Engineer: A tryptophan sits among the aromatic residues on the strands of this site. What is the protein, and what meets it?

The target is an AIG2-like family protein from Thermoproteaceae: MYGLSYFYWFIYGTNLDLPAVLGKLVGLGYEIGRATYRGGLVHLEPLPDGSAAKRVYEDGVVQIFADLNKGALGVYAESYNLVNRGVADLSRALAELSAPEPPRAELHISFGFSGNDCRSEKLVLAGEDFVKTGLVLVSGKPQGGEGIYILITPAGDGRYITYIVIGGGWQYTISRLKRAGDLINSLLALFNCK

The starting nanobody, numbered sequentially rather than by an antibody scheme, is: QVQLQESGGGLVQAGGSLRLSCAASGRGFFNLTMGWFRQAPGKEREFVAAIPPYPGDTKYVDSVKGRFTISRDNSKNTVYLEMNSLKPEDTAVYYCGARKSPSLSYLEPKYMAYWGQGTQVTVSS

A model of the two together, with the target as the first chain:
């Protein structure tokens, strides 16, 4: 497994007091971009990597991105432990501002792996030879509702790229972050054939 | 790190079509947000289109929306820009840019980490 990343979005759908949030994140050890009010609107000059805030830990980096059009803040990290630390840090900052729990959250997980598809088969369609491999899984209504979307596509030479989207209310999404390892391991088992 | 190389530029008549390619070398292409940018003579480099590493929304500057399509092929480590209904104002050097962040926010050139060398597109009247 390689290139693992987690992106966890706090989605309010309304304007955010980004200068206030960044002020709290500084107190938690984050380097921040510059956020100001101009004519009643928030303007962000992000850090050079495009993030609104960044914190270096012993085992890697947590980045926080802003999507002001969606009233959203996203925690990005390349490990489970780091994304959970970033989610905790952002939650604490928001709690200190008396912000409500976001009405929606989205979790995006991606990684590459090498394996053998246990369900692969050959097909002939219109005289052309195909290999059926990879998968698409849908649970519930992940786009705009509550659910899970999983895409596993071949990347050549027995390699696959995985993309997982989990979306819903806060409790739905955060509980599935806690169990993300179990989901990933279950998917990898579908590609561990001899 | 990541190295990017554009191809597919050239001279085309107004109303014509071109397909640009950007081949990436190095590791981690599938985790990159990929973008196309352009620079006309005497102007600043500007954002044209972006595609995230995950399936989902693409983003375009308004002036190309409906005419240009960005796509990617992770098995070939390549991003494409299909340009249709080309206009003389589309004449520019087109650059491929990339960064690790999957966000489609803040797509100005200064927020990209990797750049190609560019390919010239010229649209004649």
């Amino acid at each position: 497994m390689y290139g693992l990343s987690y992106f966890y979005w706090f989605i309010y759908g309304t304007n955010l007091d980004l200068p206030a949030v960044l002020g709290k994140l500084v107190g938690l050890g984050y380097e921040i971009g510059r956020a100001t009010y101009r004519g009643g609107l928030v303007h962000l000059e992000p850090l050079p990597d495009g993030s609104a805030a960044k914190r270096v830990y012993e085992d890697g980096v947590v980045q926080i991105f802003a999507d002001l059009n969606k009233g959203a803040l996203g925690v990005y990290a390349e490990s489970y432990n780091l994304v959970n630390r970033g989610v905790a840090d952002l939650s604490r900052a928001l709690a200190e501002l008396s912000a409500p729990e976001p009405p929606r959250a989205e979790l995006h997980i991606s990684f590459g792996f090498s394996g053998n598809d246990c369900r692969s088969e050959k097909l002939v369609l219109a005289g052309e030879d195909f290999v059926k491999t990879g998968l698409v899984l849908v649970s519930g209504k992940p786009q705009g509702g509550e659910g899970i979307y999983i895409l596993i596509t071949p990347a050549g030479d027995g390699r696959y790229i995985t993309y997982i989207v989990i979306g819903g209310g806060w409790q739905y999404t955060i509980s599935r972050l806690k169990r993300a390892g179990d989901l990933i391991n279950s998917l990898l088992a579908l590609f561990n054939c001899k | 790190q990541v190295q990017l190389q554009e191809s597919g530029g050239g001279l085309v008549q107004a109303g014509g079509s071109l397909r640009l390619s950007c081949a990436a070398s190095g590791r981690g292409f599938f985790n990159l947000t990929m973008g196309w940018f352009r620079q006309a003579p005497g102007k600043e480099r500007e954002f044209v289109a972006a595609i995230p590493p995950y399936p989902g929304d693409t983003k375009y500057v308004d002036s190309v929306k409906g005419r240009f399509t960005i796509s990617r092929d992770n098995s070939k480590n390549t991003v494409y820009l299909e340009m249709n209904s080309l206009k003389p104002e589309d004449t520019a050097v087109y650059y491929c840019g990339a960064r690790k962040s999957p966000s489609l926010s803040y797509l100005e050139p200064k927020y990209m980490a990797y750049w190609g060398q560019g390919t010239q597109v010229t649209v004649s009247s």

Analyst: All structures and binding effects here are computed predictions, not measurements. The binder's CDR1 and CDR2 meet the target's strands and N-terminal loop, while CDR3 reaches the target's Phe65 and Pro46. Each round mutates the parent, the best design so far.

Engineer: What does Phe30→Tyr do in CDR1?

Analyst: Predicted affinity falls. Phenylalanine nestles against the target's Tyr2, Gly3, Phe111, Gly112 and Ile161, whereas tyrosine keeps only Tyr2 and Ile161. This largely nonpolar pocket seems to accommodate the hydroxyl poorly.

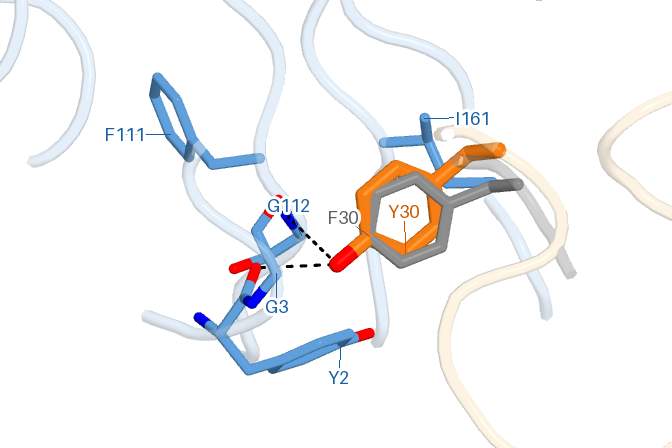
Phe30→Tyr near target Tyr2, Phe111 and Ile161, with the old side chain gray, the new orange and target residues blue. Throughout, dashed lines are the polar contacts of just the one model drawn; a bond that most other predictions lack is treated as absent in the text.

Engineer: And Pro55→Arg in CDR2 with Tyr111→Leu in CDR3?

Analyst: The pair is predicted to diminish binding. Proline rests against the target's Leu151 and Tyr163, but arginine only grazes that region. Leucine keeps the target's Pro46 and loses Gly50. Either loss could matter.

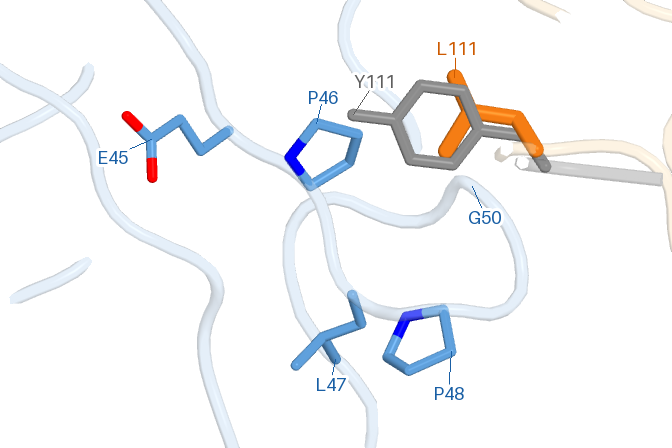
Tyr111→Leu beside target Pro46 and Gly50.

Engineer: What about Tyr54→Gly in CDR2, with Lys110→Ala and Tyr111→Phe in CDR3?

Analyst: Predicted affinity rises sharply, making this the parent. Glycine gives up most contact with the target's Tyr163, alanine remains peripheral, and phenylalanine settles against the target's hydrophobic Leu44 and Pro46. The pose shifts, moving the binder's Tyr106 off that pair, while its Phe30 backbone and Asn31 gain hydrogen bonds to the target's Tyr163 and Ser5, respectively. Less bulk may permit better seating, but no single mutation can be credited.

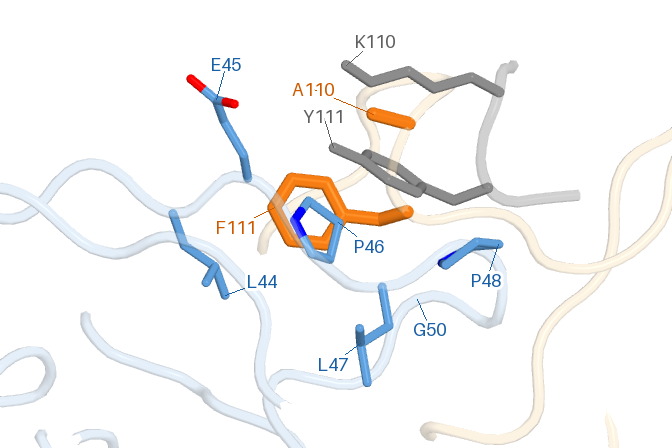
Tyr111→Phe and Lys110→Ala near target Leu44, Pro46 and Pro48.

Engineer: How do Tyr106→Phe and Phe111→Lys fare in CDR3?

Analyst: Predicted affinity falls steeply. Position 106 still lies along the target's Ala66, Asp67 and Leu68, but loses its hydrogen bond to the Leu68 backbone. Lysine lets go of the target's Leu44 and brings charge to a nonpolar patch.

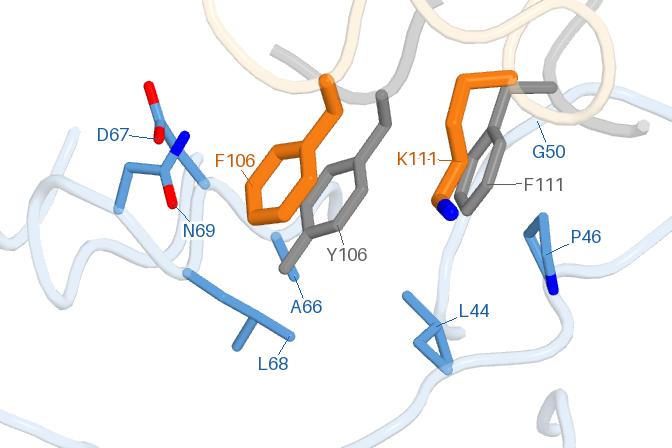
Tyr106→Phe and Phe111→Lys with target Leu44, Pro46 and Ala66 to Asn69.

Engineer: And Phe111→Ile alone?

Analyst: It is predicted to diminish binding greatly. Isoleucine holds the target's Pro46 but misses Leu44, and the binder's Lys100 loses its hydrogen bond to the target's Gln63. Hydrophobicity alone appears insufficient, so the ring's shape and reach probably matter.

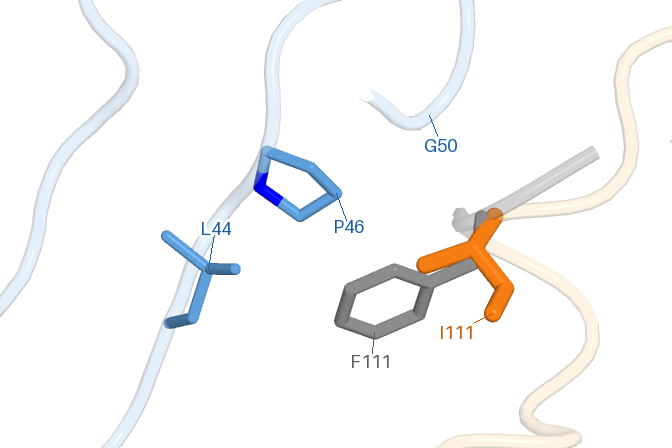
Phe111→Ile beside target Leu44 and Pro46.

Engineer: What comes of Asp57→Glu in CDR2?

Analyst: Predicted affinity is essentially unchanged, and the parent stays. Neither acidic side chain makes lasting contact with the target.

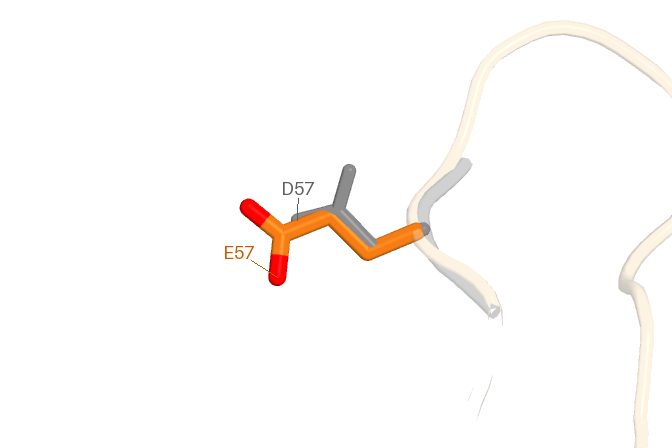
Asp57→Glu, with no target residue near enough to draw.

Engineer: Suppose Gly54→Tyr joins Ser105→Leu and Phe111→Ile?

Analyst: Predicted affinity falls heavily, and no reliable complex emerges. Leucine cannot make the hydrogen bonds that CDR3's Ser105 offers the target's Asp67 and Asn69, and tyrosine restores bulk near the target's Tyr163. Isoleucine is already costly alone, so the others' share is unclear.

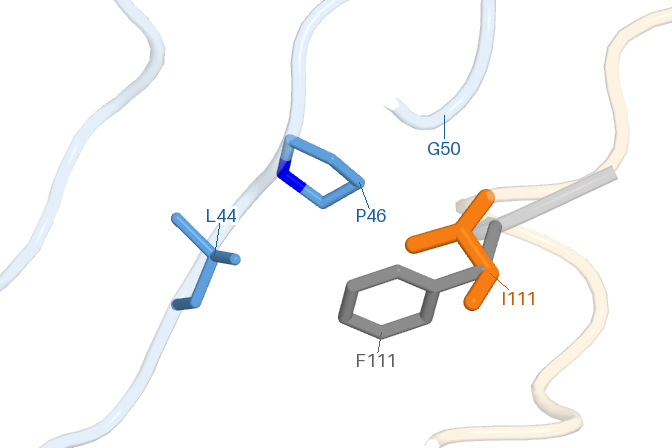
Phe111→Ile near target Leu44 and Pro46, with the variant overlaid on the parent's pose.

Engineer: What does Tyr106→Asn do?

Analyst: It is predicted to boost binding and is carried forward. Tyrosine lies against the target's Ala66 to Leu68 with a hydrogen bond to the backbone, while asparagine merely brushes them. The contacts don't explain the gain, but the ring is evidently dispensable.

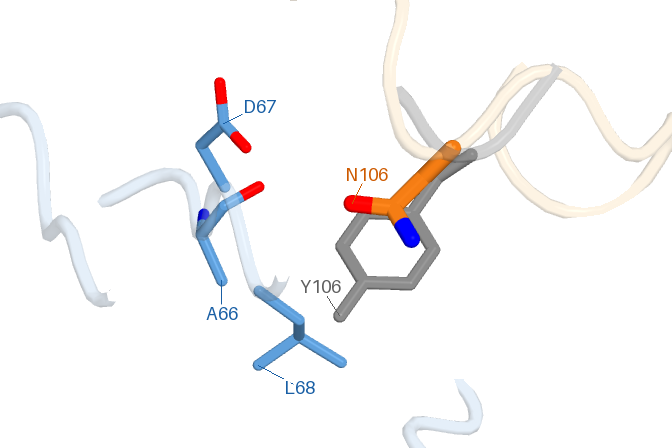
Tyr106→Asn beside target Ala66, Asp67 and Leu68.

Engineer: How about Phe30→Leu with Ser103→Leu in CDR3?

Analyst: Predicted affinity falls a long way. Leu30 retains only the target's Tyr2 and Ile161, and the backbone hydrogen bond to its Tyr163 disappears. Leu103 reaches the target's Trp9 and His108 but gives up serine's hydrogen bond to Asp67. The new nonpolar contacts apparently cannot compensate.

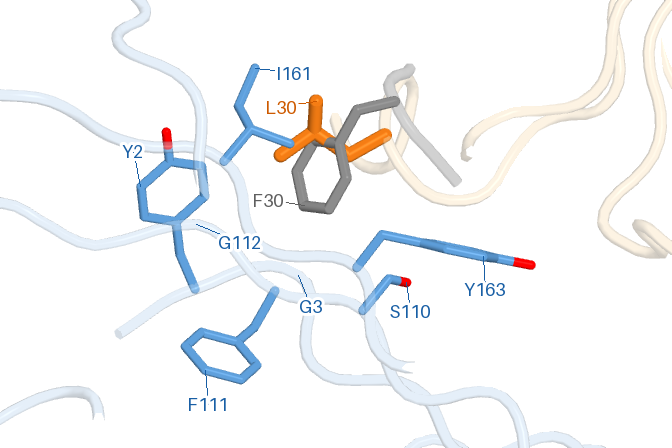
Phe30→Leu among target Tyr2, Phe111, Ile161 and Tyr163.

Engineer: And Pro52→Thr in CDR2 with Ser101→Ala in CDR3?

Analyst: Predicted affinity rises, giving a new parent. Alanine keeps the target's Phe65 and adds Phe7, aromatic neighbors that plausibly prefer a methyl to a hydroxyl. Position 52 has no persistent contact either way, though it may reshape the loop, since the binder's Pro53 now meets the target's Tyr163. The binder's Asn31 trades hydrogen bonds to the target's Gly3 and Ser110 for one to Tyr76, and its Phe30 loses the backbone bond. The two mutations' effects cannot be separated.

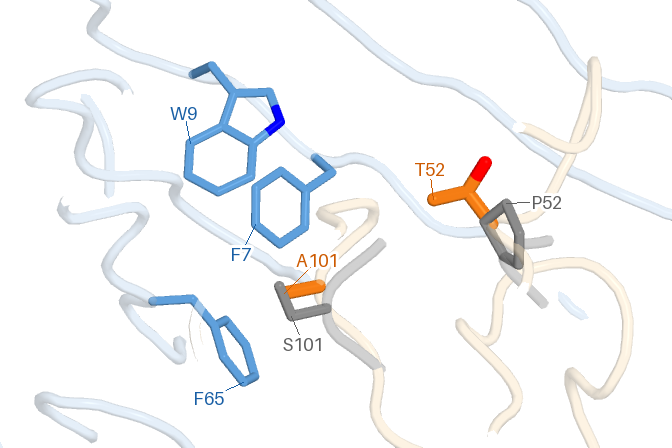
Ser101→Ala and Pro52→Thr, with target Phe7, Trp9 and Phe65.

Engineer: What follows from Gly54→Ser, Ala101→Leu and Ser103→Thr?

Analyst: Together they are predicted to diminish binding. Serine sits closer against the target's Tyr163, and leucine swaps the target's Phe7 for Trp9. Threonine, despite its hydroxyl, loses the hydrogen bond to the target's Asp67, and the binder's Pro102 leaves the target's Trp9. Larger side chains may crowd this stretch of CDR3.

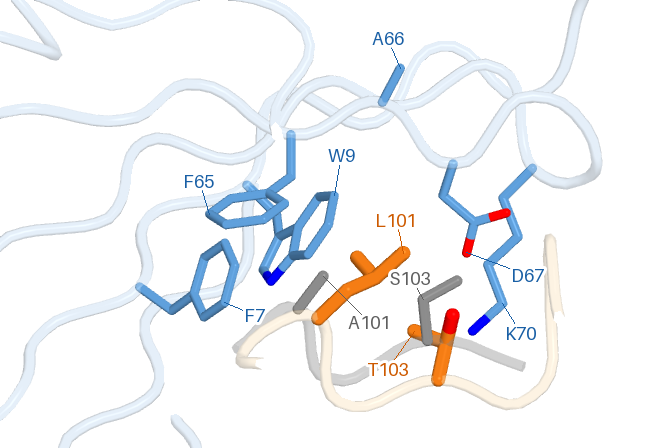
Ala101→Leu and Ser103→Thr near target Phe7, Trp9, Phe65 and Asp67.

Engineer: What about Arg27→Ser in CDR1, Pro53→Thr in CDR2 and Ala113→Ile in CDR3?

Analyst: Predicted affinity falls markedly, with no dependable docking. In the parent, arginine skims the target's Glu78, proline leans on its Tyr163, and alanine touches its Asp49. A looser CDR2 or hydrophobic bulk beside the aspartate could be responsible.

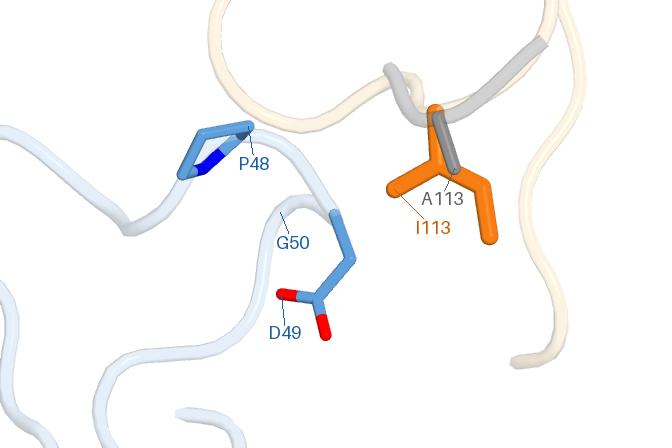
Ala113→Ile beside target Pro48, Asp49 and Gly50.

Engineer: And Gly54→Tyr, Pro55→Arg and Phe111→Tyr?

Analyst: These are predicted to diminish binding substantially. Tyr54 gains a hydrogen bond to the target's Ser110, and Tyr111 keeps the target's Leu44 and Pro46. However, arginine exchanges the target's Tyr149 for Tyr163, which the binder's Pro53 leaves, and the binder's Asn31 loses its bond to the target's Tyr76. A bulkier CDR2 may disturb the seating.

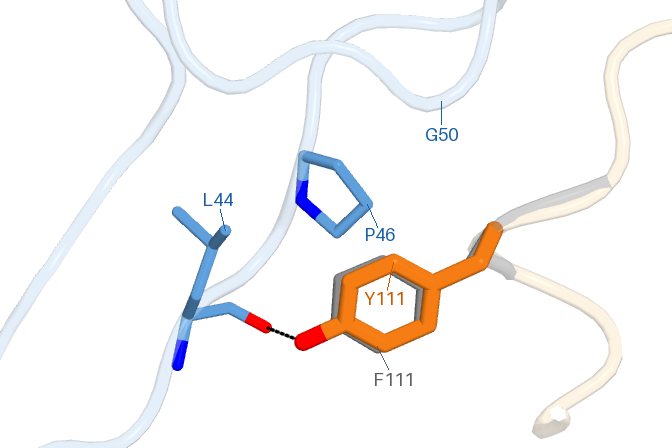
Phe111→Tyr beside target Leu44 and Pro46.

Engineer: How do Phe30→Arg, Ser103→Pro and Phe111→His fare?

Analyst: Predicted affinity falls drastically, and the binder's placement becomes uncertain. Both rings that meet hydrophobic patches give way to more polar groups, and proline cannot supply serine's hydrogen bond to the target's Asp67. Any of these could contribute.

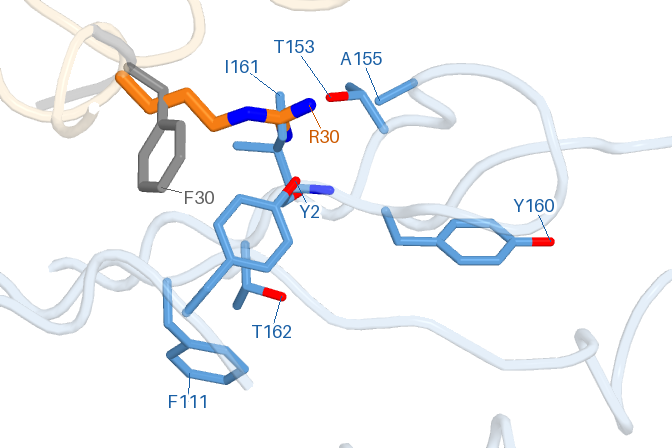
Phe30→Arg near target Tyr2, Phe111 and Ile161, with the variant overlaid on the parent's pose.

Engineer: What of Phe30→Leu, Pro53→Gly and Ser103→Ile?

Analyst: The fall in predicted affinity is large. Leucine retains just the target's Phe111 and Ile161, glycine abandons its Tyr163, and isoleucine touches its Trp9 and Asp67 without the hydrogen bond. The binder's Lys100 also loses the target's Gln63 and Phe65, suggesting wider disruption.

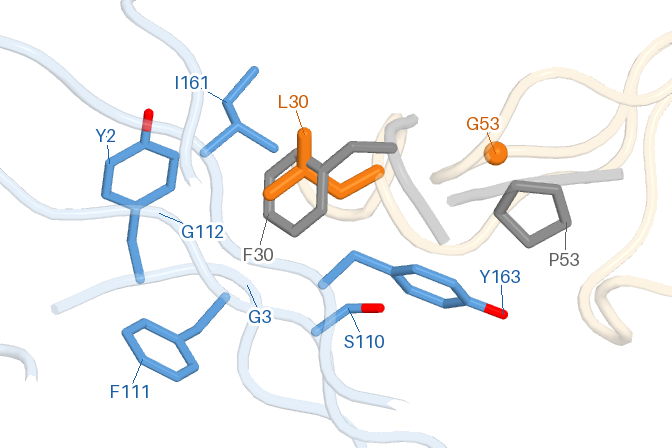
Phe30→Leu and Pro53→Gly near target Phe111, Ile161 and Tyr163.

Engineer: And Phe30→Asp with Phe111→Ser?

Analyst: They are predicted to diminish binding severely, leaving no trustworthy pose. Small polar side chains probably cannot cover the target's Ile161 pocket or its Leu44 and Pro46 patch as the rings do.

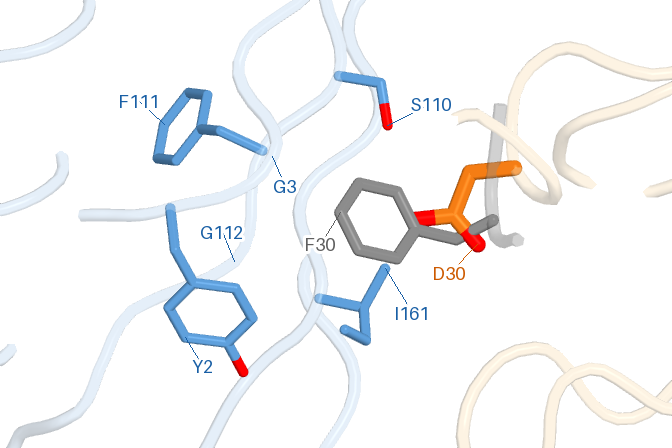
Phe30→Asp among target Tyr2, Phe111 and Ile161.

Engineer: Which design comes out best?

Analyst: The one carrying Pro52→Thr, Tyr54→Gly, Ser101→Ala, Tyr106→Asn, Lys110→Ala and Tyr111→Phe. Its predicted affinity is far above the start's, and its interface is confidently modelled.

Its sequence is: QVQLQESGGGLVQAGGSLRLSCAASGRGFFNLTMGWFRQAPGKEREFVAAITPGPGDTKYVDSVKGRFTISRDNSKNTVYLEMNSLKPEDTAVYYCGARKAPSLSNLEPAFMAYWGQGTQVTVSS

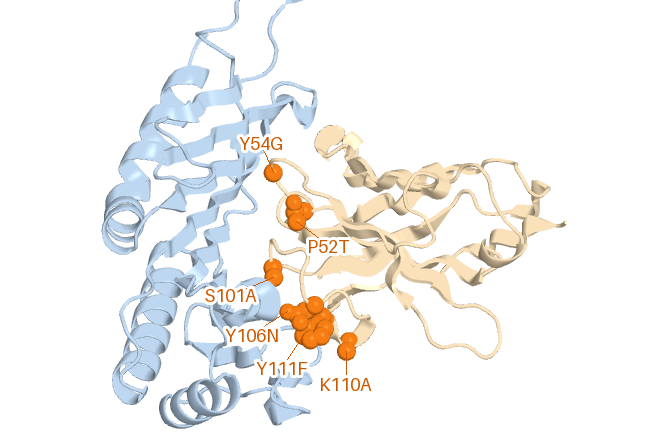
The final complex, with the target pale blue, the binder pale orange and side chains differing from the start as orange spheres.

Engineer: So what does this target want from a binder?

Analyst: The predictions favor two phenylalanines: the binder's Phe30 in the pocket around the target's Tyr2, Phe111 and Ile161, and the binder's Phe111 across the target's Leu44 and Pro46. Single mutations support both.

They also favor a compact CDR3, with Ala101 and Pro102 against the target's aromatic strands, Ser103 and Ser105 hydrogen bonding to the target's Asp67, and asparagine over tyrosine at 106. The binder's Asn31 and Lys100 add polar bonds, while its Pro53, Gly54 and Pro55 sit by the target's Tyr149 and Tyr163.

They disfavor replacing either phenylalanine, enlarging binder positions 54, 55 or 101, and losing the serines' hydrogen bonds, though the evidence outside the two rings comes mostly from combined mutations.